Scientist: The target is a minor capsid protein from Vagococcus.

Target sequence: MSGVRIKIQTTGMKDKIKNAGKIAQEAVSVQIAVDSNEYIPKEFGALEASVFADSNFSRGQIIWGVHYAVFVYYGLHMRLRTDKNRNASHLWFEVAKTQKMGDWMRLVSNVYKKEL

Starting minibinder sequence: DKDDKKKVRILLDVEDDDDVNENDIYLDWGAFFGYAFSILLKEKSGIPFTDKNGLAIMDVDLESDADSIDIDVSPDGKTSTVRIGDKKLTLKN

The two are predicted to dock like this:
Amino acid sequence: MSGVRIKIQTTGMKDKIKNAGKIAQEAVSVQIAVDSNEYIPKEFGALEASVFADSNFSRGQIIWGVHYAVFVYYGLHMRLRTDKNRNASHLWFEVAKTQKMGDWMRLVSNVYKKEL
Amino acid sequence: DKDDKKKVRILLDVEDDDDVNENDIYLDWGAFFGYAFSILLKEKSGIPFTDKNGLAIMDVDLESDADSIDIDVSPDGKTSTVRIGDKKLTLKN
Repeated sequence: MSGVRIKIQTTGMKDKIKNAGKIAQEAVSVQIAVDSNEYIPKEFGALEASVFADSNFSRGQIIWGVHYAVFVYYGLHMRLRTDKNRNASHLWFEVAKTQKMGDWMRLVSNVYKKEL
Repeated sequence: DKDDKKKVRILLDVEDDDDVNENDIYLDWGAFFGYAFSILLKEKSGIPFTDKNGLAIMDVDLESDADSIDIDVSPDGKTSTVRIGDKKLTLKN
């Protein structure tokens, strides 16, 4: 006994999926940078700014490019100023991810929905 | 290249010719694509595509120039077979 058969026309879909993916990846990469920066201590303004200068968002590369970035990111024993930013943290990308991953996935889904 | 090790880099998609280092952090782009594609298939077919944990997991290589996606739902409604060109997936509904 046959179940239900559904056929979805996908002519040209490979190119549309590739194009939508490029758009989605760039958009979510920018959003990740913005969301992660909410957790960077305000005294590190150059660090915060570097993600917009050093990243290649169109290739899904998000880069805080100052020469001390890894030290601040992993410096778990480093005391961080919180008087200007209560959310200031090391591991700012990981903190943003735990809060925003669902929103990032939804952003990507919306781009595919619009472009396909 | 030594300067890249001092930077914090999040990489969503890495090509074979990209320079990477041991401190790079990877974000699974395949998970984003699988989520988005499962939503599109659900909208087009009315069938939810989820794993046993309720998450959409699609590892489908759509490099073929297939003209359609064919979905056959089993008579008991518990499984779906998805065909895209010569690729085939069996998913639990």

The structures and binding effects here are all model predictions, with nothing measured.

The first design is I10W+I39H+D67I+I69H. Binder I10 pairs backbones with target I62 and touches W64 and F93, while I39 grazes S109. Binder D67 and I69 hydrogen-bond along target I8, T10 and T11. How does it rank against the start?

Colleague: Far below in predicted binding, with no reliable complex. Tryptophan may crowd a hydrophobic site suited to isoleucine, but no mutation is isolated.

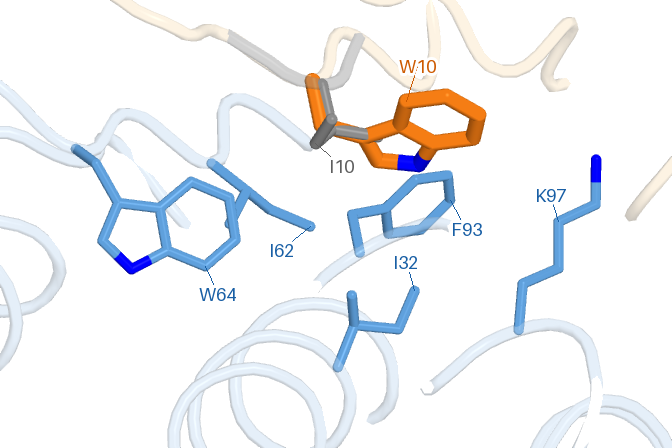
I10W near target I62, W64 and F93, with the old side chain gray, the new one orange and target residues blue. Only one of the repeated predictions is pictured each time, with dashes for its possible hydrogen bonds; the text counts only contacts that most of the models share.

Scientist: Next is R9F+E15W+A36N+D70L. Binder R9 lies against target I63, and helical A36 against V108, S109 and Y112. Binder E15 and D70 only brush the target. What is the expected effect?

Colleague: Binding is expected to fall sharply, again without a dependable pose. Asparagine could be too large and polar for alanine's snug site, though any of these mutations might contribute.

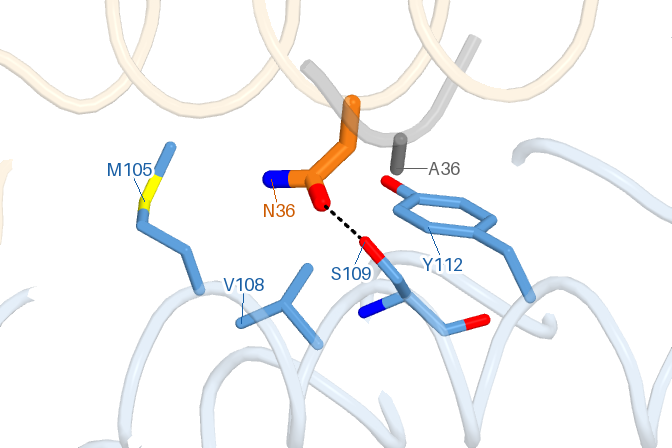
A36N beside target V108, S109 and Y112.

Scientist: Take R9E alone, at that strand position against target I63. Would binding suffer?

Colleague: Yes, severely: the model cannot place the binder convincingly. The I63 contact alone doesn't explain that. Arginine's length or positive charge may matter on this acidic binder, which would also fit the design containing R9F.

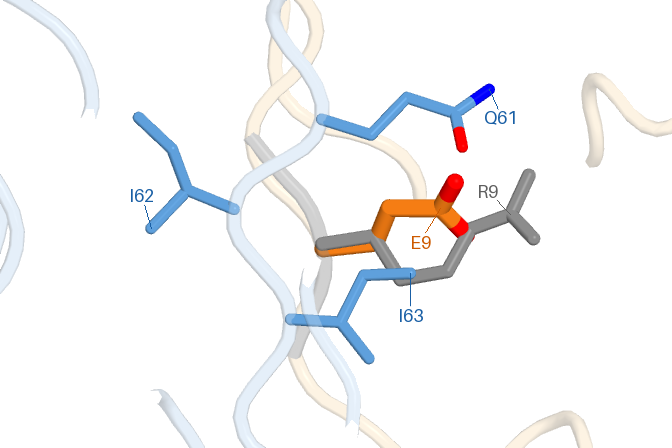
R9E with target Q61, I62 and I63.

Scientist: Binder D61, in the second helix, has no consistent target contact. Where does D61L rank?

Colleague: Far above the start in predicted binding, so it becomes the running best. Leucine meets target T10, and binder K44 now reaches target M13. A nonpolar side chain probably suits this partly hydrophobic surface better than a charge that is costly to bury.

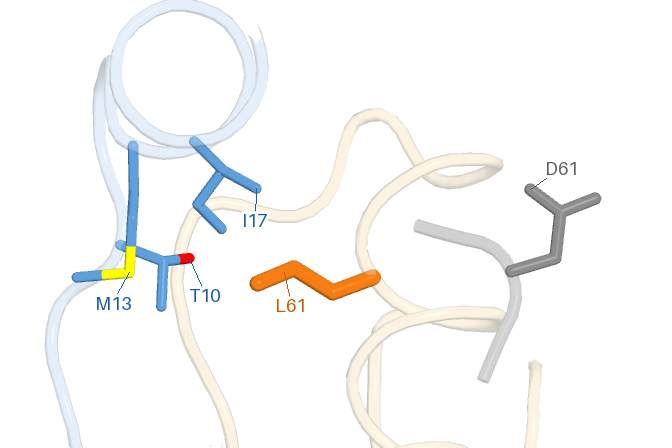
D61L near target T10, M13 and I17, with the old binder overlaid on the new pose.

Scientist: In the running best, binder loop residue S64 hydrogen-bonds to target K14. What should S64A do?

Colleague: It is expected to have no real effect, so we keep serine. The bond disappears, but binder D65 moves against K14, perhaps compensating.

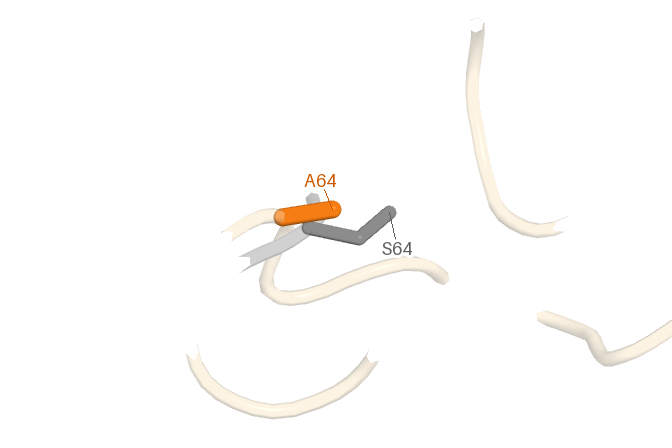
S64A, with no target residue near enough to draw.

Scientist: Binder A31, in the first helix, just grazes target M105. Would A31M hurt binding?

Colleague: No, predicted binding holds steady, and the mutation isn't kept. Methionine reaches target M101, but this extra contact may be too peripheral to matter.

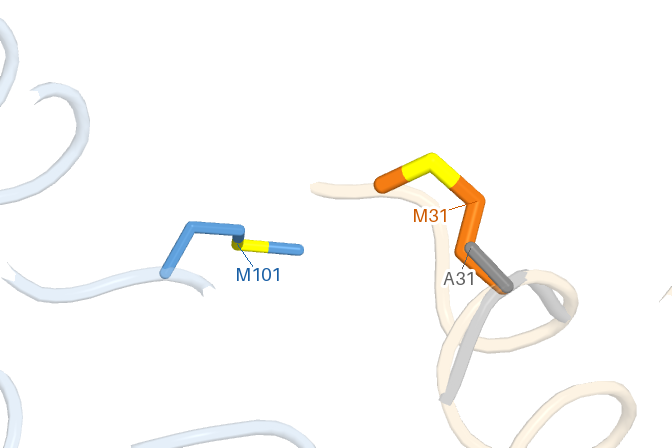
A31M beside target M101.

Scientist: Now D13N+D17V+L40V+S68E. Binder D13 skims target Q25, R59 and G60, and D17 has no lasting contact. Binder L40 touches target L116, while S68 touches K7 and hydrogen-bonds to T10. How does this compare?

Colleague: It ranks above the running best in predicted binding, and all four mutations carry forward. Binder E68 forms a salt bridge with target K7, and V40 nestles against Y112, K113 and L116. Binder N13 and V17 make only glancing contacts. Charge pairing and a closer helix fit are plausible reasons, but the credit can't be divided.

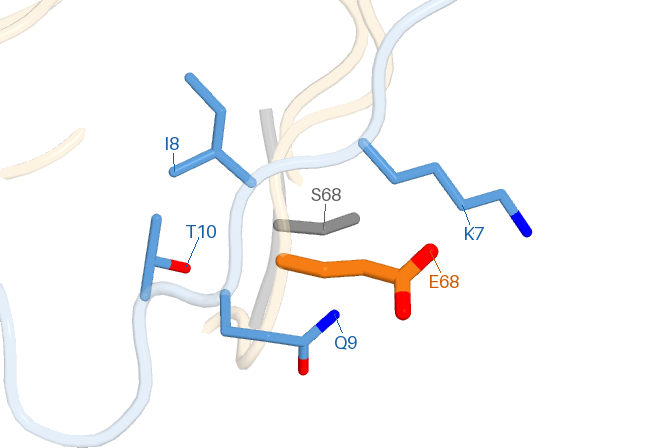
S68E alongside target K7, I8, Q9 and T10.

Scientist: Binder F33, in the first helix, rests against target G21 and Y112. What is expected from F33K?

Colleague: It is expected to enhance binding, and becomes the running best. Lysine only brushes Y112, while binder L27 regains contact with target F93. Removing the ring might let the helix settle differently, but the contacts don't clearly explain the gain.

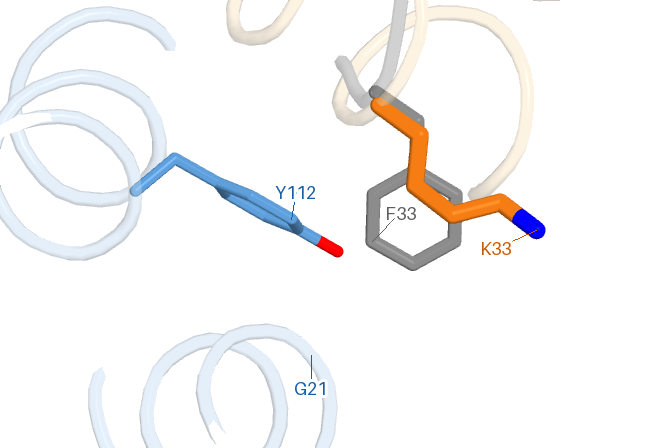
F33K near target G21 and Y112.

Scientist: Binder L61 now sits against target T10 and I17. Would binding suffer with L61Y?

Colleague: Yes, a large drop is predicted, so leucine stays. Tyrosine hydrogen-bonds to T10 but gives up I17, and binder K44 loses its bond to the backbone of target L116. The site seems to favor a moderately sized aliphatic group over either a charge or a bulky ring.

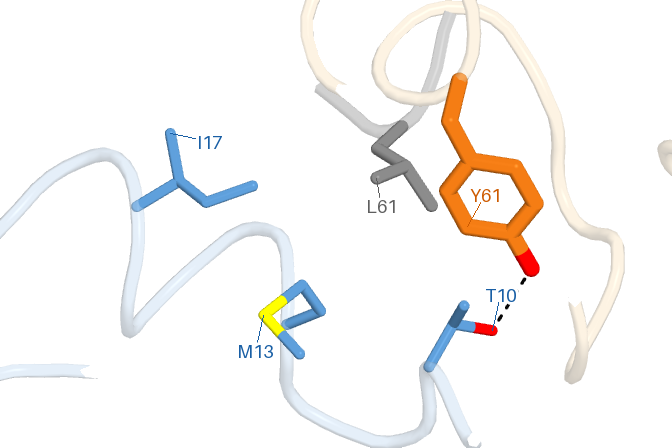
L61Y with target T10, M13 and I17.

Scientist: Binder loop residue K6 touches target H67 and makes backbone bonds with A69 and V70. Where does K6G rank?

Colleague: Level with the running best in the predictions, and it isn't adopted. Glycine loses H67 but keeps the backbone bonds, which are probably what counts here.

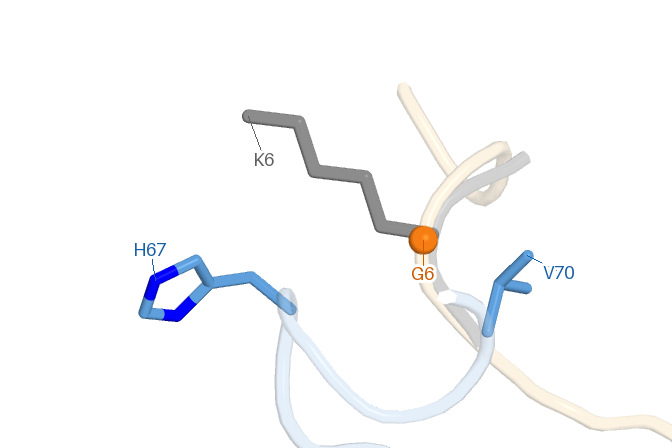
K6G near target H67 and V70.

Scientist: Binder P75, just past the third strand, touches target M1 and G3. What about P75Q?

Colleague: No appreciable change in binding is expected, so proline remains. Glutamine merely skims target S2 and G3, suggesting that packing against this chain end contributes little.

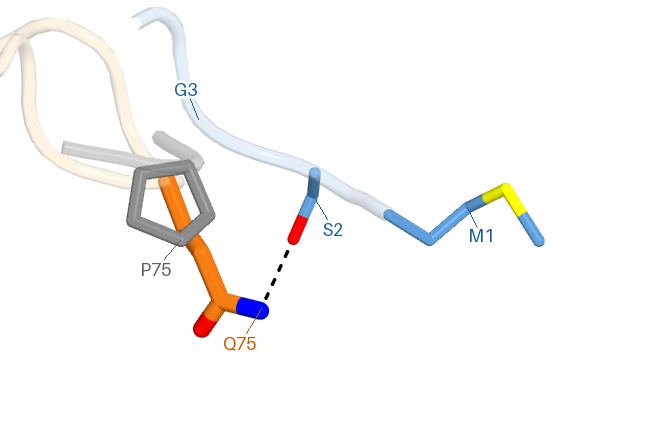
P75Q beside target M1, S2 and G3.

Scientist: Consider I39H+E43Y+L62Y+D67I. Binder I39 touches target K113, and E43 forms a salt bridge with it. Binder L62 contacts target I17 and K18, and D67 hydrogen-bonds to T10 and T11. Would binding suffer?

Colleague: No, the model has it holding steady, and the running best stands. Both K113 partners let go, but binder Y62 keeps leucine's contacts and I67 pairs backbones with target T10 and T11. Losses and gains could be cancelling. Tolerance of I39H and D67I here points toward I10W or I69H in the first design, although the background differs.

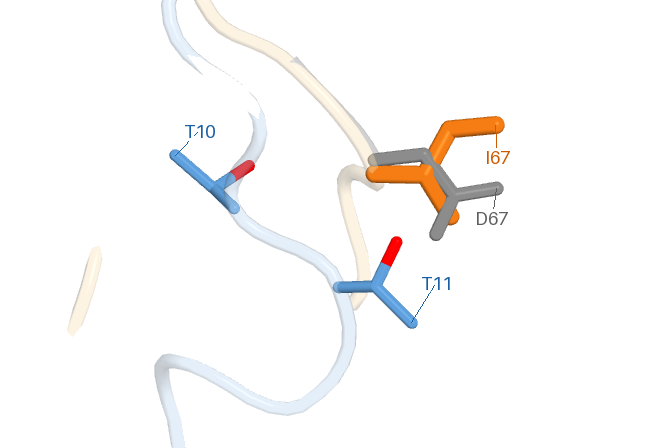
D67I next to target T10 and T11.

Scientist: Binder F37, in the first helix, contacts target I17 and L116. How does F37Y rank?

Colleague: About level in predicted binding, so it isn't kept. Tyrosine retains I17 and trades L116 for Y112. The ring probably does similar work with or without the hydroxyl.

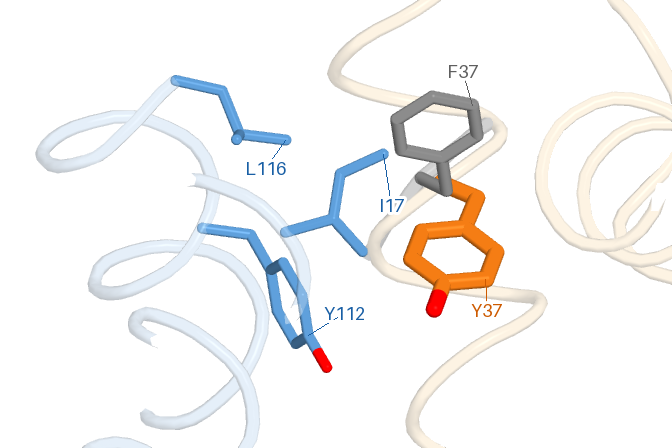
F37Y among target I17, Y112 and L116.

Scientist: Binder loop residue D16 forms a salt bridge with target R59. What effect should D16P have?

Colleague: Essentially none is predicted, and aspartate stays. Proline makes no persistent contact, so the bridge appears dispensable, perhaps because water competes for these charges.

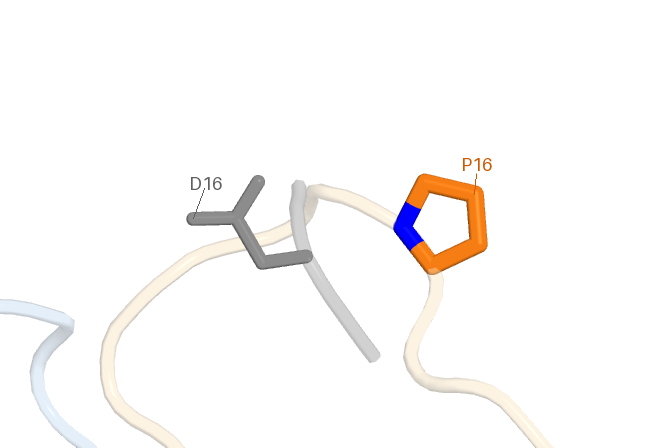
D16P with the old binder overlaid on the new pose and no target residue close enough to draw.

Scientist: Binder D72, on the third strand, lies against target R5. Would D72E weaken binding?

Colleague: No, it is predicted to stay about the same, and we retain D72. Glutamate only grazes target V4 and R5. Keeping the negative charge may be enough, or this side chain may matter little.

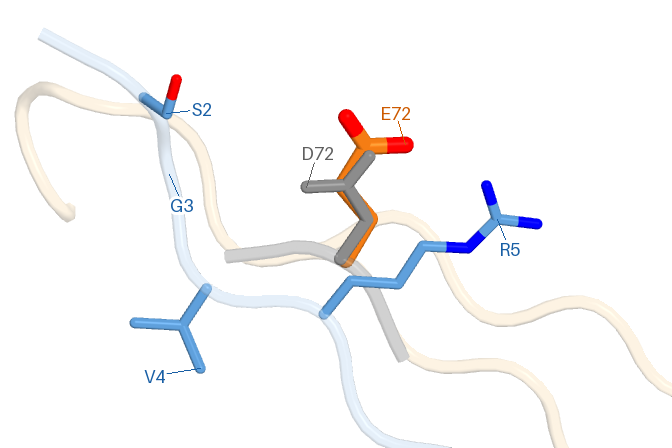
D72E near target V4 and R5.

Scientist: Binder F32, in the first helix, contacts target M101, W104, M105 and V108. Where does F32V fall?

Colleague: Level with the running best in modelled binding, so it isn't carried forward. Valine keeps only V108, while binder W29 picks up target V28. That may compensate, but the contacts don't fully explain why losing the ring costs so little.

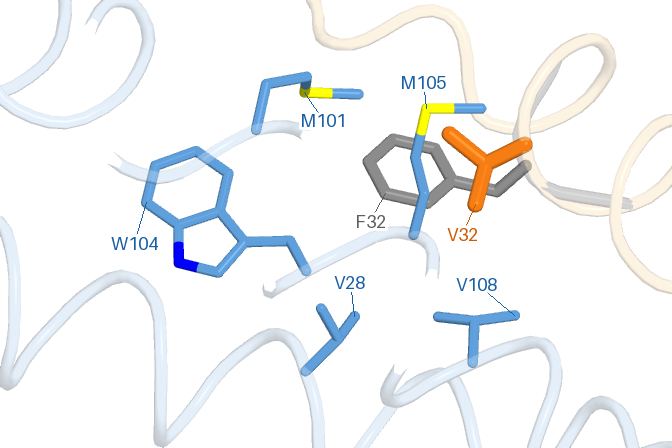
F32V with target V28, M101, W104, M105 and V108.

Scientist: Take V8E+L41A+L61T+L62I. Binder V8 pairs backbones with target W64 and sits among A69, V70, Y73 and W92. Binder L41 grazes target I8, L61 touches T10 and I17, and L62 touches I17 and K18. What is the expected effect?

Colleague: Binding is expected to diminish greatly, with no trustworthy pose, so none of these is kept. Burying glutamate in V8's hydrophobic pocket is a likely cause. L61T also alters a sensitive position, however, and neither is isolated.

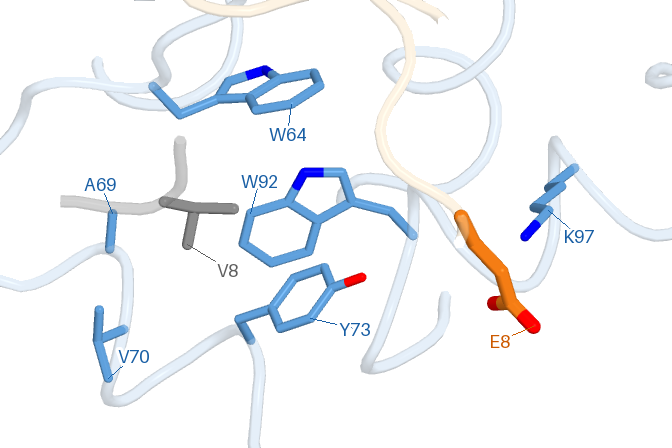
V8E overlaid on the earlier design's pose, near target W64, A69, V70, Y73 and W92.

Scientist: Which design is best overall?

Colleague: The one carrying D13N+D17V+F33K+L40V+D61L+S68E. It is predicted to bind far better than the start, with a confidently modelled interface.

Final sequence: DKDDKKKVRILLNVEDVDDVNENDIYLDWGAFKGYAFSIVLKEKSGIPFTDKNGLAIMDVLLESDADEIDIDVSPDGKTSTVRIGDKKLTLKN

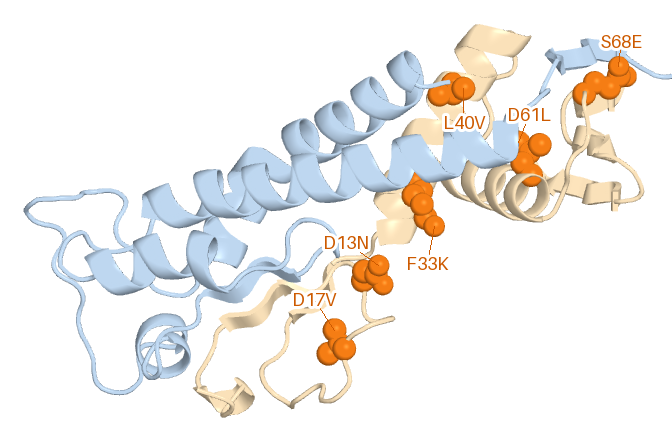
The final complex, with the target pale blue, the binder pale orange and side chains that differ from the start as orange spheres.

Scientist: So what does this target want from a binder?

Colleague: The predictions favor backbone pairing along two target strands, with hydrophobic helix contacts between them. Binder V8, I10 and L12 pair with target W64, I62 and G60, while binder I69, I71 and V73 pair with target I8, I6 and V4. The model's preferred design keeps compact hydrophobic side chains at 8 and 10 and arginine at 9.

On the binder's first helix, W29, small A36 and V40 cover the target's helices, and lysine is favored over phenylalanine at 33. The clearest single gain comes from leucine at 61, against target T10 and I17. Glutamate at 68 complements target K7, though its benefit is only seen in combination.

The predictions argue against glutamate at 9 and aspartate or tyrosine at 61. Charge at 8, extra bulk at 10 and a larger polar residue at 36 are also suspect, with less certainty. The substitutions tried at binder positions 6, 16, 31, 32, 37, 64, 72 and 75 leave predicted binding about the same, so gaining or losing a contact is not by itself a guide to a better design.